# Designing a minibinder against a hemerythrin domain

The binder covered a largely helical surface of its target, a hemerythrin domain-containing protein from an unclassified Caballeronia. Phenylalanine, leucine and methionine side chains formed a hydrophobic patch there, bordered by acidic residues and arginines.

Target sequence: MSTVHSPRHPDALDMLEADHRALEQLFDAFDRAGAAAPEHKQSLVQRACELLTIHAIVEEELLYPMAQDALAAQGNIDVDEAYVEHFLMTSLIDRLASLTAGEDGFDATFRMLKEHAGRHVAEEETTLFPELRRAQLDLVTLGARMDARRNALRGRIDETAMTALPH

The starting design was a minibinder of 71 residues with three helices: MRYLRGGYRASPRVFRRLKETLYGYYEEKRRLAAAATDPEEKEIYEEEARALREFIEEVEAEEEAWRRRRR

Predicted structure:
């Protein structure tokens, strides 16, 4: 009998992996969008960038410090590289915010974000996350903290968008 | 989005790794463009290489500004 396949409560890594799957769906939808659908592409890119921004903040504030503490004796270089990869992703997101779908460089810049994010996701899921599961950390409690943080971040985005609107 | 971004810890290592990563992507796109036989594929790779080159220039400018502030 295998307990690996039994239903269990979602934890921090389950939440992050769900983010990764949602991101992949947005990338796939972008690839399927045609040149005649610039508003649709703009919406997909905006949603991917918002997801990645919140995802990266939560990882940097909550996951990576815990991973660094738990895996320090193992010389876990992946955490240091994750911070570098997040800086690149954030910089690409900033560039996309200055572009509009249909403009030169928009598709190319988003494809670079997709390629980079894909490599980052693969590194986390094949190396970092398995090591964190073996460390026997309280990932359920971490997941609750991450969820609360994500909700606060989404609330702040909604408030800022409302105050930035005319009227 | 940008206004919710956390701070990064800039360092010579961070800038070096970023440049290595971006130049790696740039060189890959240059190679793909040179090897492409389909003109439309070639143009896509050339556009990607151009976007990467512009981004690399921005990172290099940020690095220079950061170094000046530390000295």

Nothing here was measured: the structures were predicted, and every effect on binding was a model's judgment of the interface. Each candidate carried one edit and was compared with the template, the best design up to that point.

## Helix 1, its flanking loops and the far end of helix 3

Y8F, in the loop after the binder's first helix, was predicted to be tolerated, with no gain. Tyr8 had lain against the target's Glu60 and Phe87 and hydrogen-bonded to Glu60. Phenylalanine, lacking the hydroxyl, kept only the Phe87 contact, which suggested that the hydrogen bond added little. The template kept Tyr8.

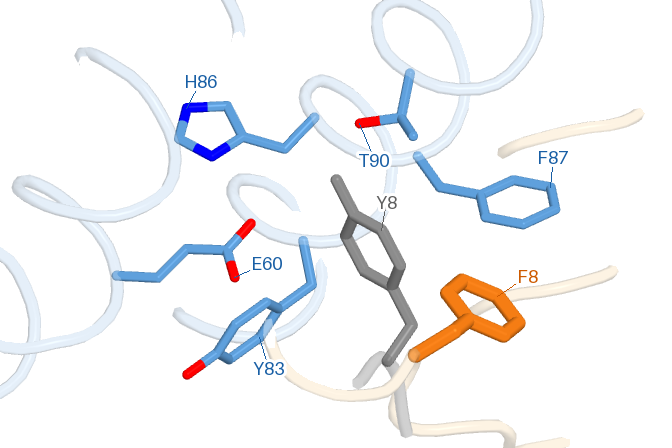
Y8F, with the old side chain in gray, the new one in orange and target residues, including Glu60 and Phe87, in blue. Each close-up shows one of several predicted models, with close polar atoms joined by dashes; the text goes by what most predictions agree on, which may be fewer bonds.

E62Y, in helix 3, made no appreciable difference in silico and was not adopted. Neither glutamate nor tyrosine made lasting contact with the target, so the new ring apparently had nothing to rest on.

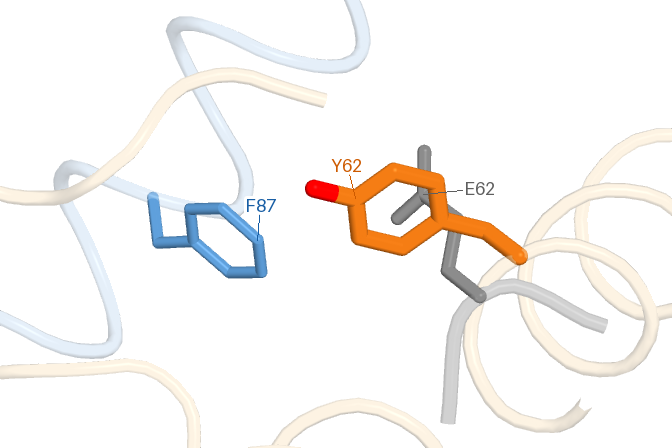
E62Y, shown with the target's Phe87.

R5Y, in helix 1, left the candidate about as likely to bind, by the model. Arg5 had touched the target's Thr90 and formed a salt bridge with Asp94, whereas tyrosine found no stable partner. That charge pair therefore seemed dispensable, though with nothing gained the template stayed the same.

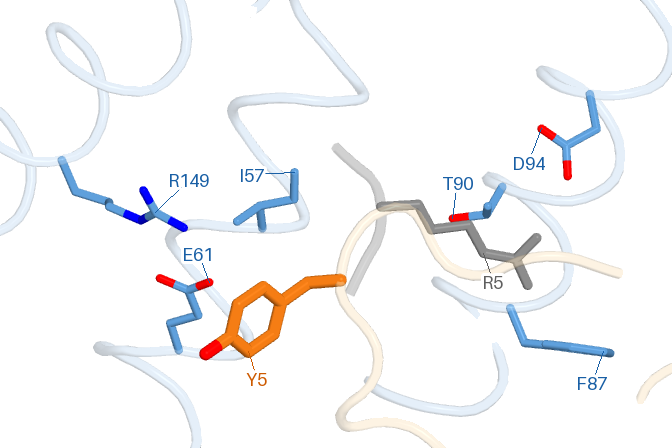
R5Y among target residues including Thr90 and Asp94.

R2K, in the same helix, gave an equivalent predicted binder and was set aside. Arg2 had only grazed the target's Asp94, and lysine held no consistent contact, so there was probably little to lose.

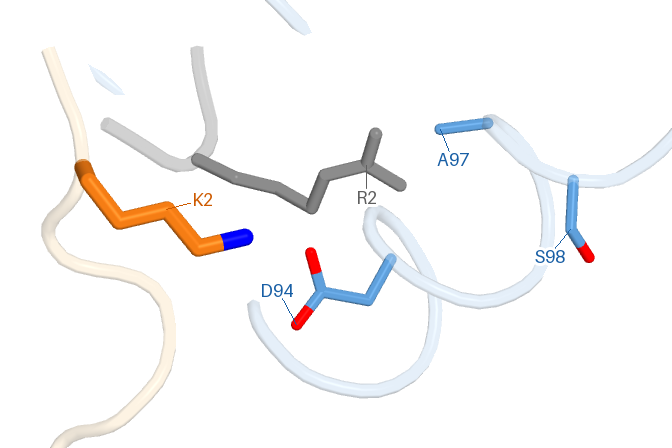
R2K with the target's Asp94, Ala97 and Ser98.

M1L, at the binder's N-terminus, was computed to be neutral. Methionine had rested on the target's Glu50 and Thr53, while leucine merely brushed Thr53 and Asp94. The looser contact had no evident cost, and the starting design remained the template.

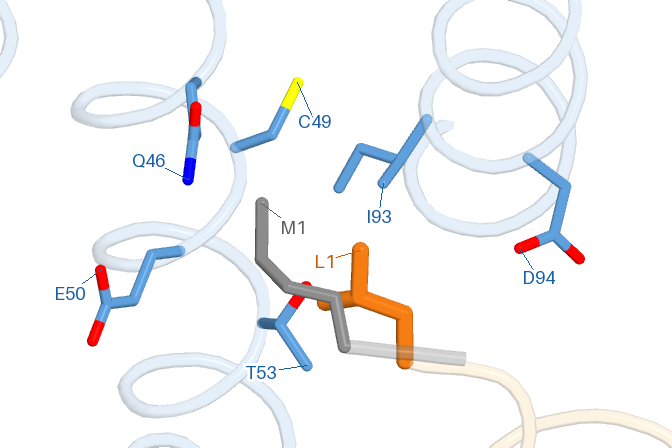
M1L with target residues including Glu50, Thr53 and Asp94.

## Helices 1 and 2 around the hydrophobic patch

Y25W, in helix 2, outperformed the template in silico. Tyr25 had contacted the target's His116 and Arg119, with a hydrogen bond to His116. Tryptophan instead spread across Leu88, Met112, Glu115 and His116 and hydrogen-bonded to Glu115. An indole offers a broad nonpolar face together with an NH donor, which plausibly suited this boundary between hydrophobic and acidic surface. This candidate became the template.

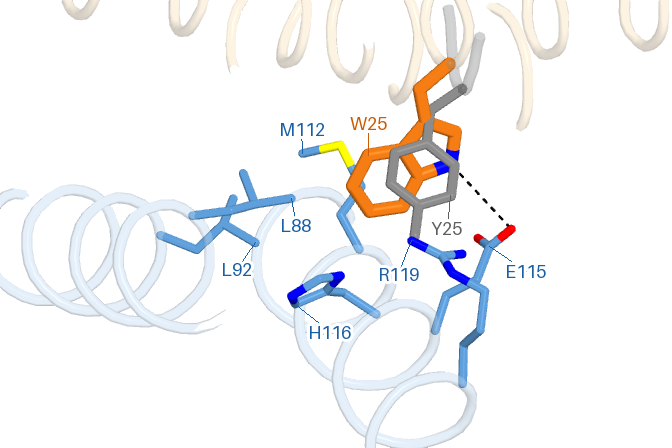
Y25W with target residues including Leu88, Met112, Glu115 and His116.

Y3L, in helix 1, produced a poorer predicted binder and was dropped. Tyr3 had made only glancing contact with the target's Ile157, while leucine settled on Phe87. The binder's Val14 lost its own contact with Phe87, and its Glu47 came near the like-charged Asp104 of the target. These rearrangements may have outweighed the new packing.

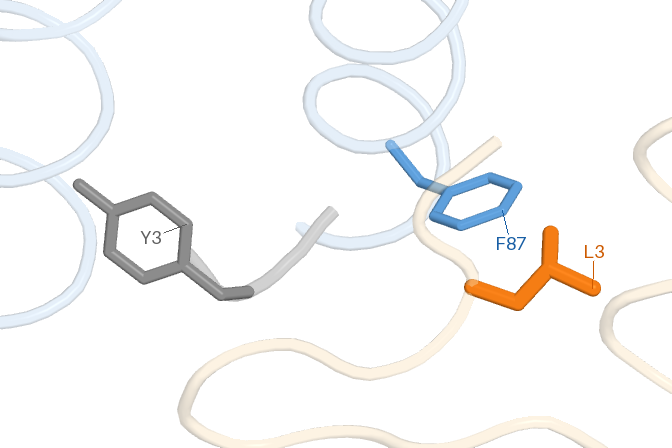
Y3L and the target's Phe87, with the old binder superimposed on the new pose.

L22W, in helix 2, was predicted to be severely damaging. Both side chains lay against the target's Leu88, but with tryptophan the binder shifted position, and its Arg2 and Arg5 lost the salt bridges they made in this template to the target's Asp94 and Glu60. The indole was probably too bulky for a space that leucine fitted. Leu22 was retained.

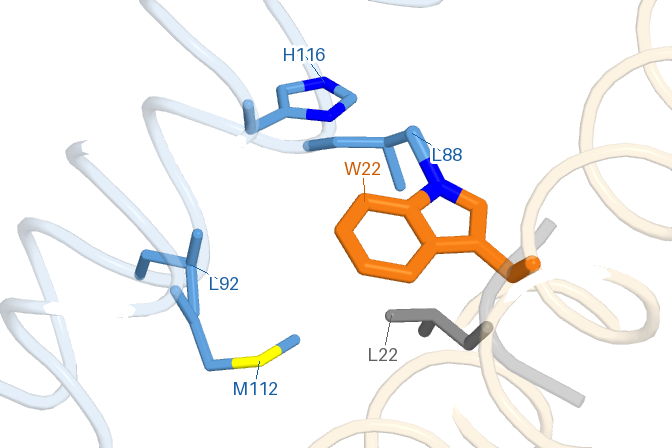
L22W with the target's Leu88, Leu92, Met112 and His116.

## The charged rim

E54V, in helix 3, was computed to be unfavorable and went no further. Glu54 had formed a salt bridge with the target's Arg95, which the short, uncharged valine scarcely reached. Losing that pair was the simplest explanation, although the binder's Arg2 and Arg5 also lost their salt bridges.

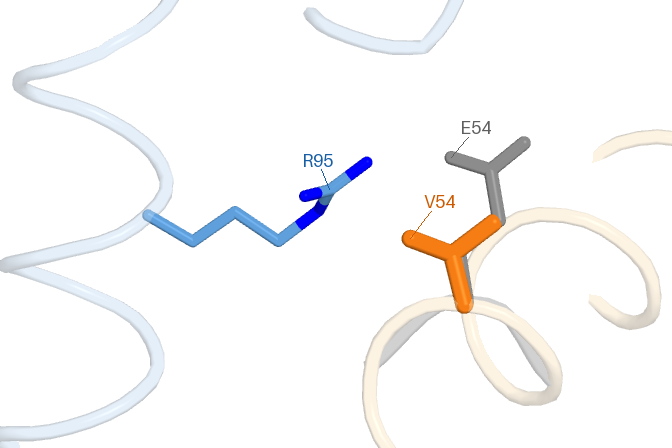
E54V beside the target's Arg95.

E48Y, earlier in helix 3, made the candidate far less likely to bind, by the model. Glu48 had touched the target's Ala108 and paired with Arg111. Tyrosine packed against Ala108, Arg111 and Met112 but could not replace the salt bridge, and the hydrogen bond from the binder's Trp25 to the target's Glu115 also disappeared. Charge seemed to matter more here than added packing, and the template kept Glu48.

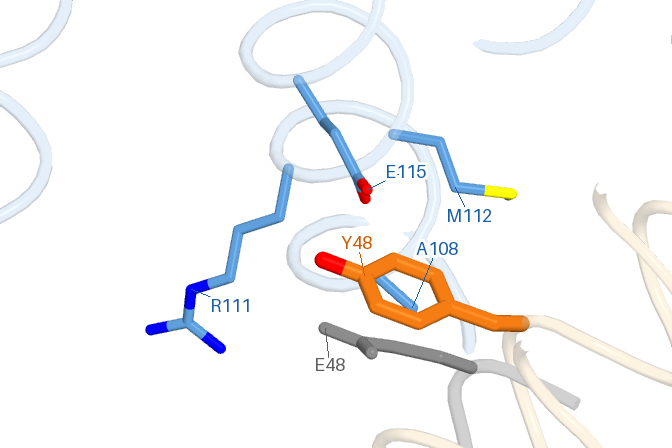
E48Y with the target's Ala108, Arg111, Met112 and Glu115.

R13Q, near the start of helix 2, underperformed in silico and was discarded. Arg13 had lain against the target's Asp80 and formed a salt bridge with it. Glutamine made no persistent contact, presumably because it lacked both the reach and the positive charge for this acidic edge.

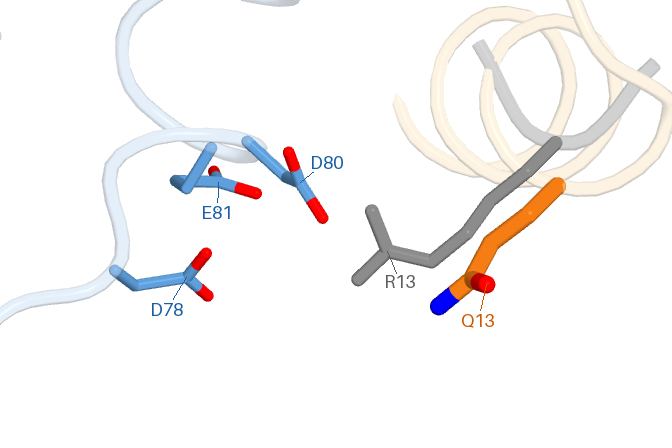
R13Q with the target's Asp78, Asp80 and Glu81.

## The N-terminal tip

M1L, now tried on the template carrying Trp25, gave a poorer predicted binder and was not kept. Methionine had touched the target's Thr53, and leucine touched both Cys49 and Thr53, so the local contacts did not explain the decline. Farther away, the binder's Val14 lost contact with the target's Phe87. An edit that had been neutral on one template thus carried a cost on another.

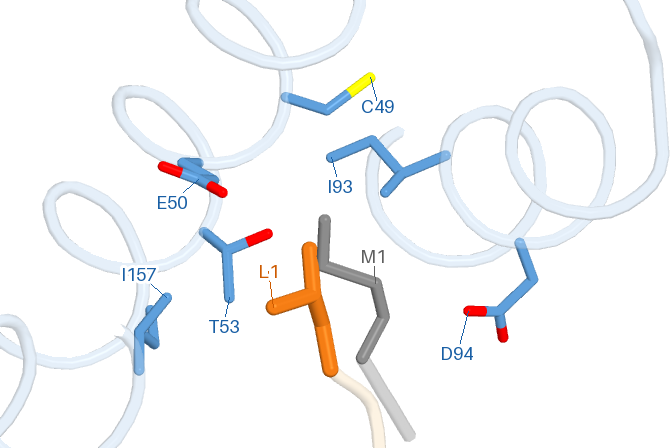
M1L with target residues including Cys49 and Thr53.

## Helices 2 and 3 across the central surface

F55L, in helix 3, was predicted to be advantageous. Phe55 had contacted the target's Leu88, Ser91 and Leu92, whereas leucine met Ser91, Leu92 and Arg95. Meanwhile the binder's Lys29 and Glu48 gained packing against the target's Met112, and its Glu62 reached the target's Phe87. The smaller hydrophobic side chain may have let these helices sit more snugly, and Leu55 joined Trp25 in the template.

The binder's Arg5 lost its contacts with the target's Ile57 and Glu60 here, as it had in several poorer candidates, so that loss alone was unlikely to explain their results.

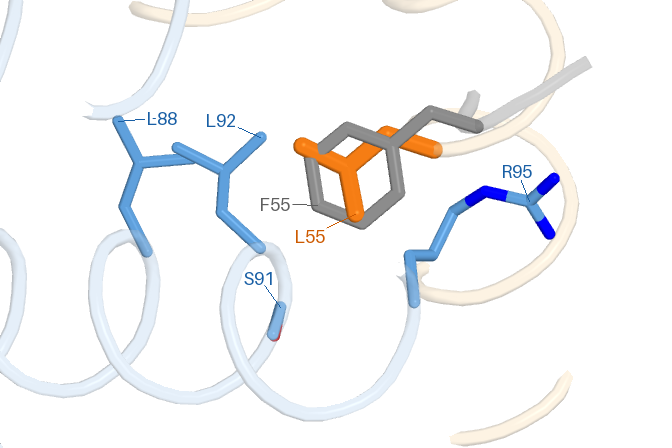
F55L with the target's Leu88, Ser91, Leu92 and Arg95.

K29Q, in helix 2, underperformed by a wide margin in silico. Lys29 had both packed against the target's Met112 and formed a salt bridge with Glu115, a double role suited to a hydrocarbon chain with a charged tip. Glutamine did neither, and the binder's Trp25 also lost its hydrogen bond to Glu115. These combined losses probably accounted for the drop, and Lys29 stayed.

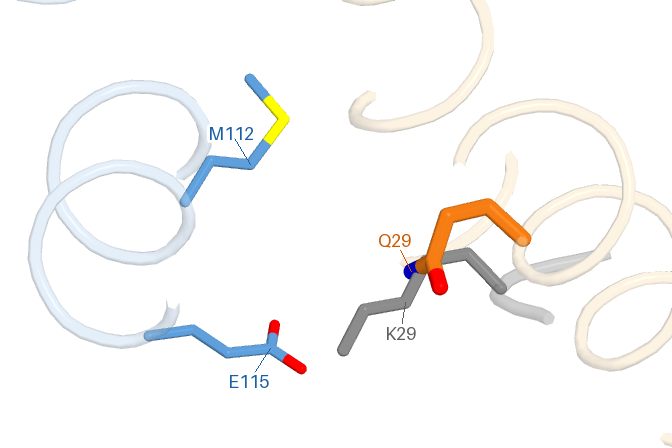
K29Q with the target's Met112 and Glu115.

E62Y, now tried on the template carrying Trp25 and Leu55, was computed to be favorable and was carried forward. Glu62 already touched the target's Phe87, and tyrosine kept that contact with an aromatic ring, likely a better partner for phenylalanine than a carboxylate. The binder's Ala51 also gained contact with the target's Ala108. In the starting design, where this edit had been neutral, neither side chain had engaged Phe87. The contact appeared with F55L, which suggested that one edit had prepared the ground for the other.

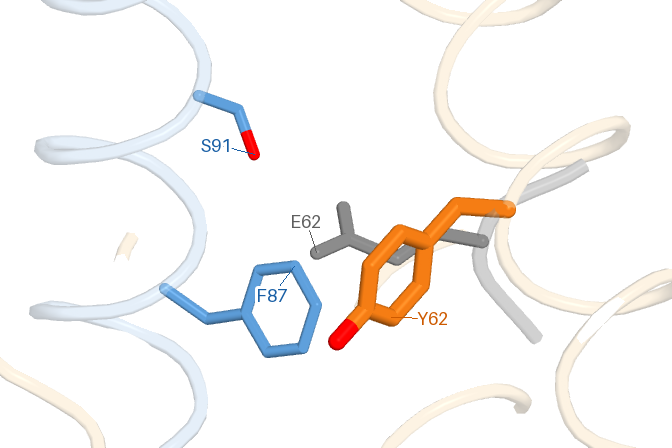
E62Y with the target's Phe87 and Ser91.

V14I, in helix 2, performed on a par with the template in silico and was not adopted. Valine had rested on the target's Phe87, while isoleucine touched Asp80 and Val84 instead. The binder's Arg17 also gained a salt bridge to the target's Asp78. The gains and the loss may simply have balanced.

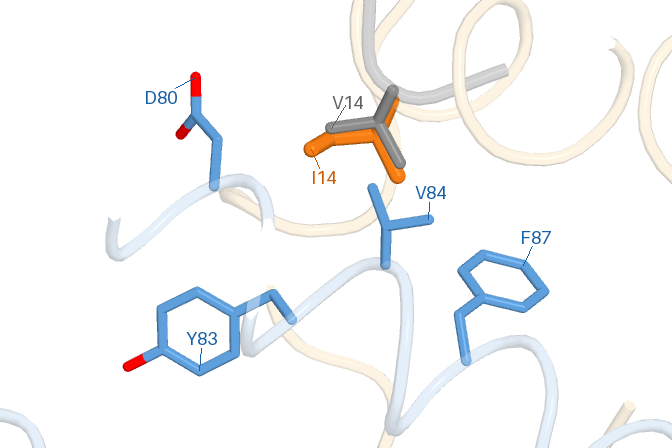
V14I with the target's Asp80, Tyr83, Val84 and Phe87.

## The interface as a whole

The best design combined Y25W, F55L and E62Y. It was a far better predicted binder than the starting design, and its interface was modelled with confidence.

Final sequence: MRYLRGGYRASPRVFRRLKETLYGWYEEKRRLAAAATDPEEKEIYEEEARALRELIEEVEAYEEAWRRRRR

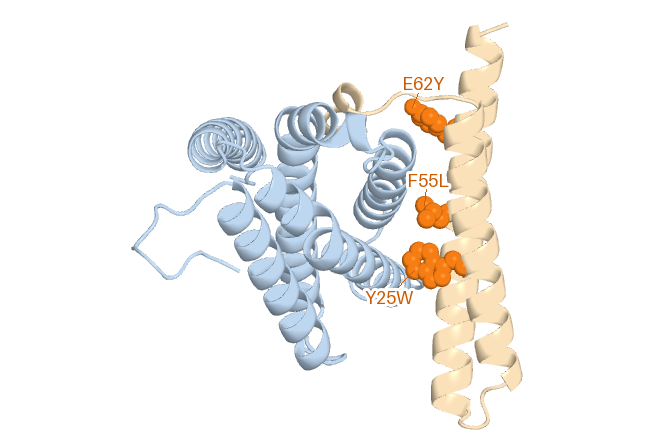
The final complex, with the target in pale blue, the binder in pale orange and side chains that differ from the start as orange spheres.

The predictions favored a binder whose second and third helices covered the target's Phe87, Leu88, Leu92 and Met112 with side chains of well-matched size. On the binder, that meant tryptophan at position 25, leucine at 22 and 55, and tyrosine at 62 once that position could reach Phe87. The binder's Phe15, Leu18 and Leu52 also lay on this patch but were never varied.

Around the patch, the model preferred complementary charges: the binder's Arg13 against the target's Asp80, Lys29 against Glu115, Glu48 against Arg111 and Glu54 against Arg95. The uncharged replacement tried at each weakened predicted binding, most sharply at positions 29 and 48. The predictions argued against giving up those charges or placing tryptophan at position 22, and they offered no reward for the edits in and around helix 1, which were neutral at best.